# Fitting an antibody to a PIN domain, swap by swap

One leucine on a loop of the target, a PIN domain-containing protein from the Patescibacteria group, meets both chains of the starting antibody Fv.

Target sequence: MRIFVDSDVVVSSFLSQLGAAHFLLSITSIQIFISSLSKKGLETVIKRLGIGSDMLTTLIKNNLEVAILSESLSEIKESFKQYVLDENDAHILAGAKAAKANFLITYNVKDFKIEKIKQDLGILALTPGNFLQYLRSIE

Starting antibody: VH: QVQLVQSGAEVKKPGSSVKVSCKASGYTITDDLIHWVRQAPGQGLEWIGVINPLYDKTAYNQKFKGRATITADKSTSTAYMELSSLRSEDTAVYYCAREGFFSGEYFYGLDVWGQGTLVTVSS VL: QIQLTQSPSSLSASVGDRVTITCSASSSVIYIYWYQQKPGKAPKAWIYKTSNLESGVPSRFSGSGSGTDYTLTISSLQPEDFATYYCQQVRSDIYTFGGGTKVEIK

Co-folded model of the target and the binder:
Amino acid sequence: MRIFVDSDVVVSSFLSQLGAAHFLLSITSIQIFISSLSKKGLETVIKRLGIGSDMLTTLIKNNLEVAILSESLSEIKESFKQYVLDENDAHILAGAKAAKANFLITYNVKDFKIEKIKQDLGILALTPGNFLQYLRSIE
Amino acid sequence: QVQLVQSGAEVKKPGSSVKVSCKASGYTITDDLIHWVRQAPGQGLEWIGVINPLYDKTAYNQKFKGRATITADKSTSTAYMELSSLRSEDTAVYYCAREGFFSGEYFYGLDVWGQGTLVTVSS
Amino acid sequence: QIQLTQSPSSLSASVGDRVTITCSASSSVIYIYWYQQKPGKAPKAWIYKTSNLESGVPSRFSGSGSGTDYTLTISSLQPEDFATYYCQQVRSDIYTFGGGTKVEIK
Repeated sequence: MRIFVDSDVVVSSFLSQLGAAHFLLSITSIQIFISSLSKKGLETVIKRLGIGSDMLTTLIKNNLEVAILSESLSEIKESFKQYVLDENDAHILAGAKAAKANFLITYNVKDFKIEKIKQDLGILALTPGNFLQYLRSIE
Repeated sequence: QVQLVQSGAEVKKPGSSVKVSCKASGYTITDDLIHWVRQAPGQGLEWIGVINPLYDKTAYNQKFKGRATITADKSTSTAYMELSSLRSEDTAVYYCAREGFFSGEYFYGLDVWGQGTLVTVSS
Repeated sequence: QIQLTQSPSSLSASVGDRVTITCSASSSVIYIYWYQQKPGKAPKAWIYKTSNLESGVPSRFSGSGSGTDYTLTISSLQPEDFATYYCQQVRSDIYTFGGGTKVEIK
């Protein structure tokens, strides 16, 4: 099982060890992805928030895989803007596809055209909590 | 219909303990986080702590660490907050409140609140 | 832990006035949450993630801000907006509230 996580999920996991994001990112039996573009954005955000850079490095080393996005931002927007309300979020879908993800995990499900993403890409968009509930239902 | 129903008001002497209950109905208590927040008369909101009942994990405001104990009983769908070594400054209304964990809309904040429990500490 | 300072602590305004209350954090936060509390009642979740209105919250309310400085604005104050408003944040599992802003309608 392969999942792609939005940056808001990663940031949330650093803010709370009691929330769904923290427990989701601790699962070792599934492959959990971020993109190379998301990684660069996370490095900037955590520095701004005063979160230690070693926390992100440790999480990537132990729990995450990085899907490489080599296309330009304009190429990504052209290919994926149809799946998002804001074309600046198009890279999230590009990352999910590059990771060959079954699920896109985000707290901002309303920002995505979830029916079109499911229909065209076979990717299910869920929140961290809904995904954990799904895992409980199939165990 | 999601509701949090708290135990009734209590009058306590200094040095004693109080245990306030918070019964969840309309959902399973292991689905979400339960917070405890207090409000002294005429004062603002003060966070005490939180429990994740599914994983039995807690976090506390350092001001209350050592005096406050937050627990949950999954079989009765009830959370508890016990405060020991009571002082007159602990006179307050104590609230429980829900924060989403399995809900698809995390970060809605403390979206469901109990009615509050008045605890009066007087000599 | 992060401290939240609300100002003003209280205000009086007329129906129809634009009201702005502020919440300042001692260090940068990601999101601010706002709660409305009426006398004798539990708080209600009002604004989440800085700018999003909870279900049933009138559109005259708005939230904004980033970094350390956040605001709740009421564009045209109504009699039912008489309440105390609290801001709140979370970091490293520590939740903190601001001191509150009491809004009185004259």

That leucine is target L18. Antibody residues are labelled heavy or light and numbered sequentially along each chain. Every structure and change in binding here comes from computation, not experiment. Each variant is built on, and compared with, the incumbent, the best design so far.

## CDR-H3 and its neighbors

The first variant combines heavy Y108->F with light S92->T. The tyrosine has no steady target contact, while the serine makes a backbone-to-backbone hydrogen bond with target L15. The variant is predicted to perform far better than the start and becomes the incumbent. Heavy F108 rests against target S12, L15 and S16, and light T92 keeps the backbone bond. Shedding the hydroxyl may help the ring settle, though neither swap is tested alone.

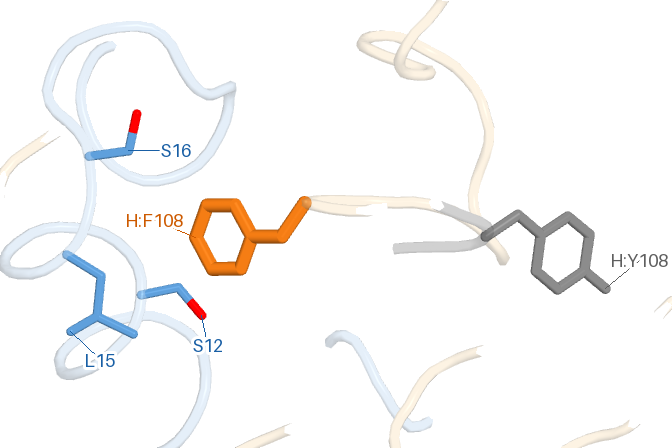
Heavy Y108->F by target S12, L15 and S16, with the old side chain gray (overlaid on the new pose), the new one orange and the target blue. Here and below, any dashes link polar atoms that lie close in one sampled model; the text goes by what most predictions agree on, which may be fewer bonds.

Next come heavy Y55->F and G104->Q. The tyrosine lies against target F23, and the glycine grazes target Y107, T127 and N130. In the model, this binder greatly underperforms the incumbent. Heavy F55 still meets target F23, but heavy F102, F107 and F108 each lose a contact, despite gains elsewhere. Replacing the flexible glycine may distort CDR-H3.

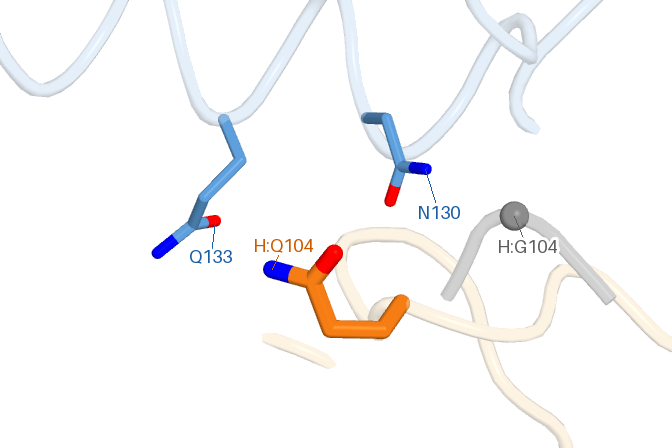
Heavy G104->Q near target N130 and Q133, with the old binder overlaid on the new pose.

## Around the target's L18 loop

Heavy F108->Q and light D93->S replace the ring on target S12, L15 and S16 and an aspartate that hydrogen-bonds to target L15, S16 and Q17. Together they sharply weaken predicted binding. No reliable pose emerges, so the cost cannot be traced to either swap.

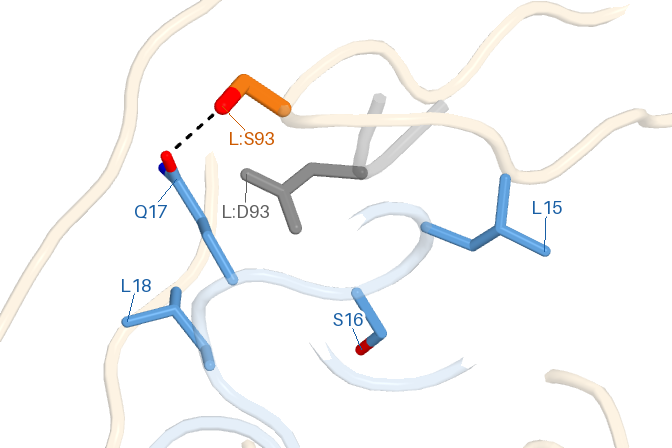
Light D93->S beside target L15, S16, Q17 and L18.

Light D93->K changes that same aspartate alone. This variant is computed to perform far worse than the incumbent, and its pose is uncertain. A short carboxylate can accept hydrogen bonds from the target's S16 hydroxyl and backbone amides, a role that a long, positive lysine is unlikely to fill.

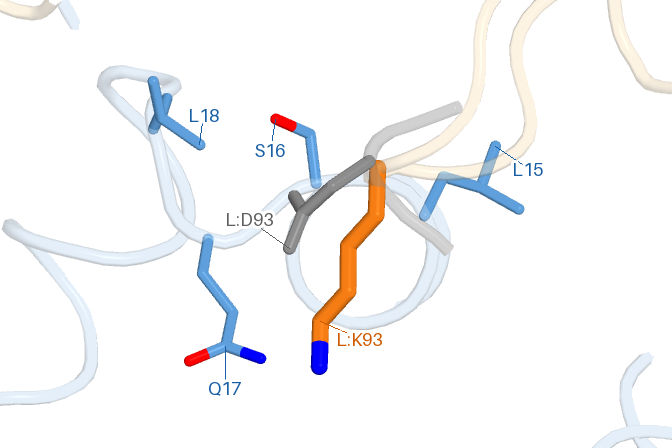
Light D93->K overlaid on the earlier pose, with target L15, S16, Q17 and L18.

Heavy F101->T replaces a ring nestled against target G19, A20, F23 and L132. The resulting binder is predicted to underperform the incumbent. Threonine only brushes target G129, and is probably too short to cover this largely nonpolar patch.

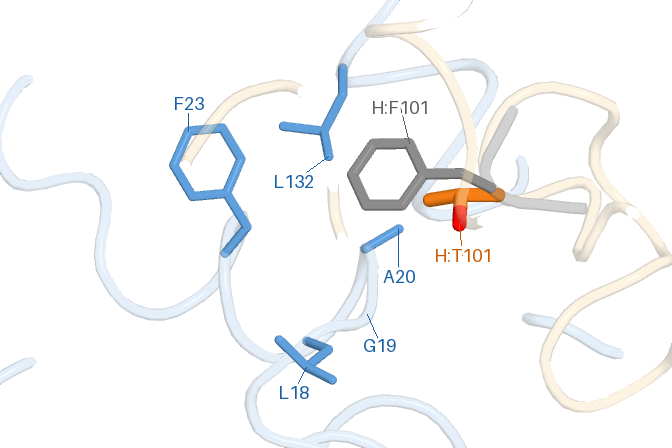
Heavy F101->T with target L18, G19, A20, F23 and L132.

Heavy L33->Y and V50->W exchange two aliphatic side chains that both touch target L18. The swaps greatly weaken modelled binding and leave no dependable pose. Two large rings may crowd the space that the target leucine occupies.

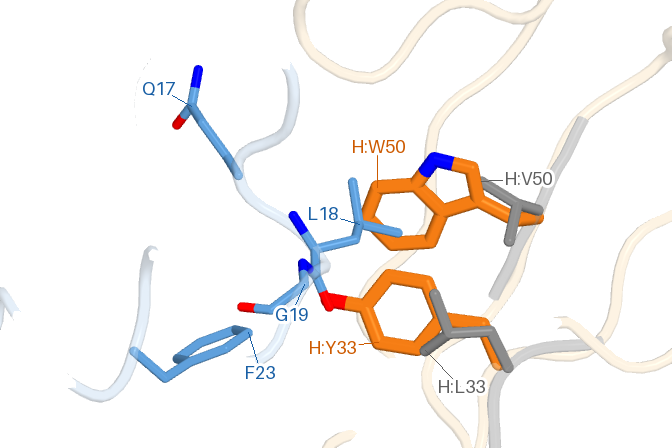
Heavy L33->Y and V50->W overlaid on the earlier pose, with target Q17, L18, G19 and F23.

Heavy A59->F accompanies heavy F101->Q. The alanine skims target L18, and the phenylalanine covers target G19, A20, F23 and L132. The variant is expected to perform far worse than the incumbent. Heavy F59 reaches target Q17 and L18, while heavy Q101 touches target G19 and hydrogen-bonds to the A20 backbone. These gains apparently fail to repay the lost packing on target F23 and L132, although the new ring may carry its own cost.

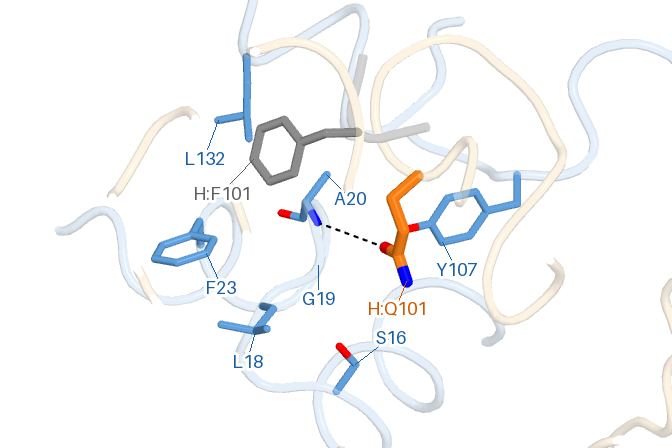
Heavy F101->Q among target S16, L18, G19, A20, F23, Y107 and L132.

## The light chain at target L15

Light T92->Y alters a residue whose backbone bonds to that of target L15. In the prediction, this binder performs like the incumbent, which stays. Tyrosine makes the same bond, suggesting that the main chain does the work here.

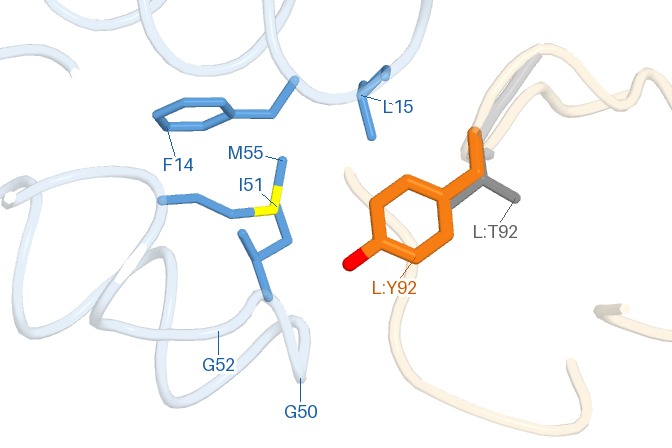
Light T92->Y with target F14, L15, G50, I51, G52 and M55.

Light I30->Y replaces a side chain that, in the incumbent, only grazes target V11, L15 and L49. The swap strengthens predicted binding and is carried forward. Tyrosine packs against all three, probably because its longer, broader side chain spans a hydrophobic surface that isoleucine scarcely reaches.

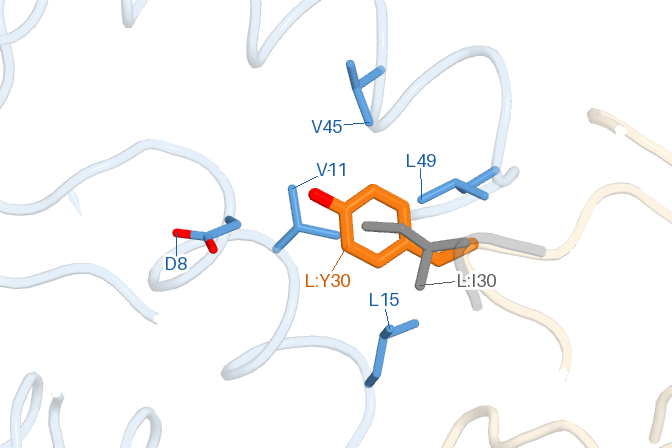
Light I30->Y with target D8, V11, L15, V45 and L49.

## CDR-H2 and CDR-L1

Heavy Y55->W and K57->F change residues lying on target F23 and L18, respectively. The variant is modelled as performing far worse than the incumbent. Extra bulk may fit poorly here, but without a trustworthy pose that remains a guess.

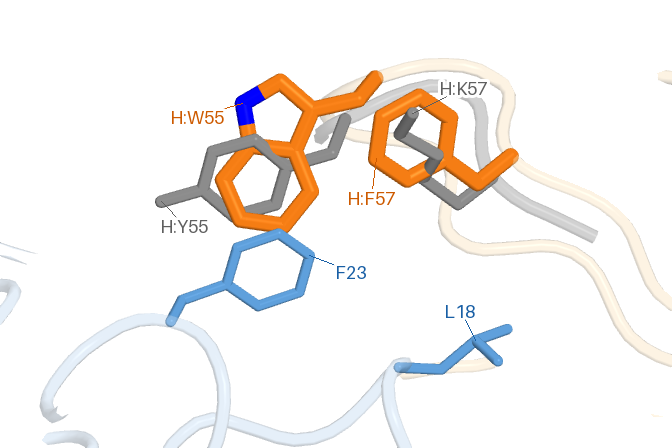
Heavy Y55->W and K57->F overlaid on the earlier pose, with target L18 and F23.

Heavy N52->L comes with light Y30->L. The asparagine hydrogen-bonds to the backbone of target L18, and the tyrosine covers target V11, L15 and L49. This binder is computed to underperform the incumbent. Heavy L52 trades the hydrogen bond for packing on target L18 and F23, while light L30 falls short of target L49. Either loss could account for the result.

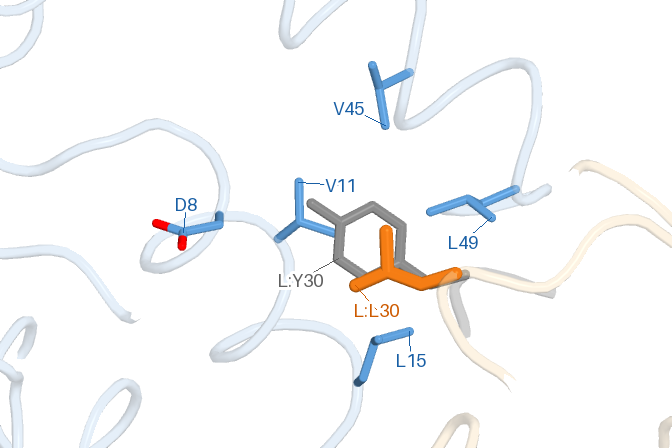
Light Y30->L with target D8, V11, L15, V45 and L49.

Light V29->I and Y30->D alter a valine at the edge of target L49 and the tyrosine on target V11, L15 and L49. The pair severely weakens predicted binding, and the model cannot place the antibody reliably. A charge facing that hydrophobic patch is a plausible cause, though the swaps are not separated.

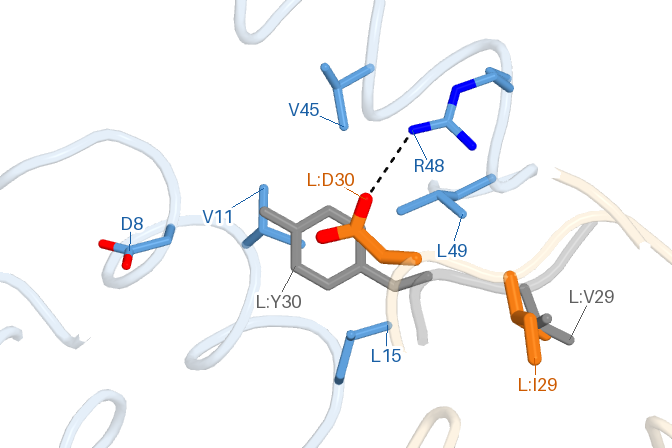
Light V29->I and Y30->D with target D8, V11, L15, V45, R48 and L49.

## The flank from target Y107 to K110

Light Y48->D changes a framework residue in glancing contact with target K110. The variant is predicted to perform on par with the incumbent and is not kept. Despite its complementary charge, the aspartate forms no steady target contact, so this position seems peripheral.

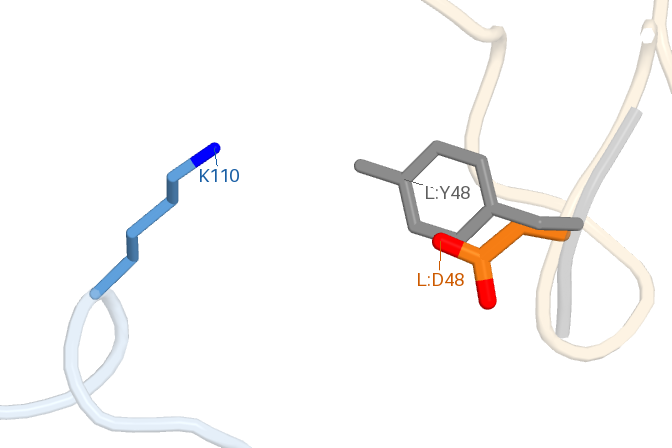
Light Y48->D near target K110.

Heavy F107->L is paired with light T92->S, which restores the starting serine. The phenylalanine sits against target S12 and Y107, and the threonine makes the backbone bond to target L15. In the model, this binder outperforms the incumbent and replaces it. Both new residues keep the same partners, so the contacts do not explain the gain.

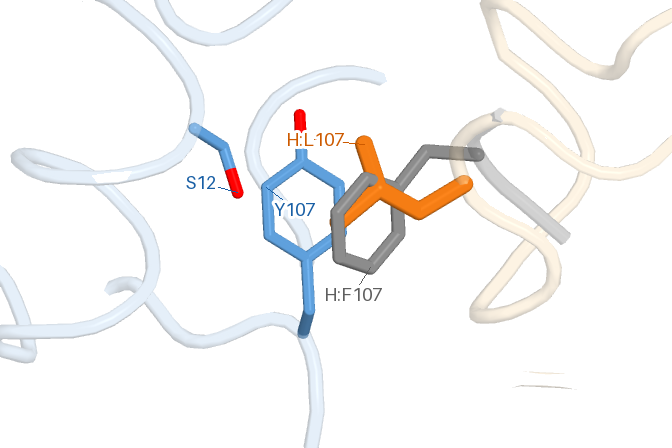
Heavy F107->L with target S12 and Y107.

## Target L18 and the neighboring helices

Heavy V50->G and I51->L change a valine resting on target L18 and an isoleucine that just reaches it. The swaps leave predicted binding about unchanged, and the incumbent stays. Glycine makes only faint contact, and the new leucine none that lasts. Heavy A59 now meets target L18, perhaps compensating.

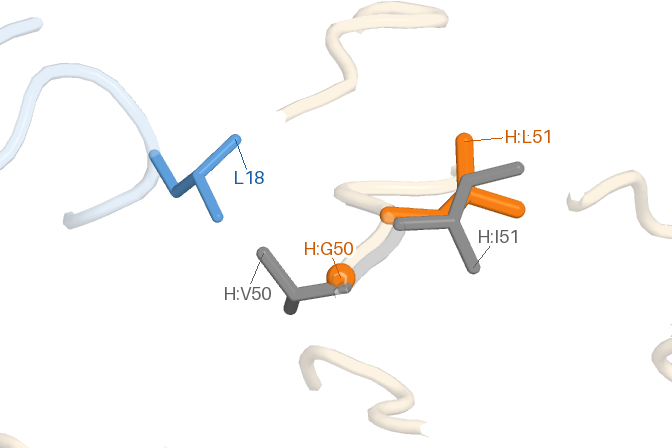
Heavy V50->G and I51->L beside target L18.

Heavy F101->W joins light Y30->N. The phenylalanine covers target G19, A20, F23 and L132, while the tyrosine in this incumbent touches target D8, V11, L15 and L49. The variant is expected to perform far worse than the incumbent, and it yields no credible pose. Tryptophan may be too large for its patch, or asparagine too small and polar for the other.

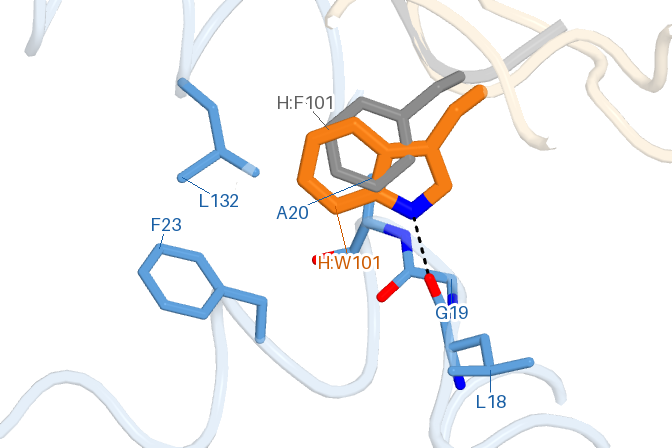
Heavy F101->W with target L18, G19, A20, F23 and L132.

## The whole interface

The best design carries heavy F107->L, heavy Y108->F and light I30->Y, and is predicted to bind far better than the start.

Final antibody: VH: QVQLVQSGAEVKKPGSSVKVSCKASGYTITDDLIHWVRQAPGQGLEWIGVINPLYDKTAYNQKFKGRATITADKSTSTAYMELSSLRSEDTAVYYCAREGFFSGEYLFGLDVWGQGTLVTVSS VL: QIQLTQSPSSLSASVGDRVTITCSASSSVYYIYWYQQKPGKAPKAWIYKTSNLESGVPSRFSGSGSGTDYTLTISSLQPEDFATYYCQQVRSDIYTFGGGTKVEIK

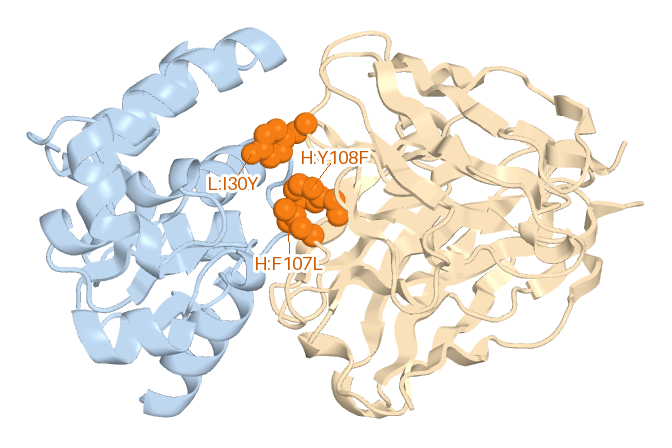
The final complex, with the target pale blue, the antibody pale orange and the side chains that differ from the start as orange spheres.

The predictions favor rings on two hydrophobic patches: phenylalanine at heavy 101 against target G19, A20, F23 and L132, and tyrosine at light 30 across target V11, L15 and L49. Near target S12 they favor leucine at heavy 107 and phenylalanine at heavy 108, though each is supported only by paired swaps. Along the target's L18 loop they favor short hydrogen-bonding side chains, namely aspartate at light 93 and, less certainly, asparagine at heavy 52.

Light 48, light 92 and heavy 51 appear to tolerate the changes tried. The models argue against a positive charge at light 93 and against small polar residues on either hydrophobic patch. On the evidence of pairs, they also discourage replacing heavy G104 or crowding target L18 with large aromatics.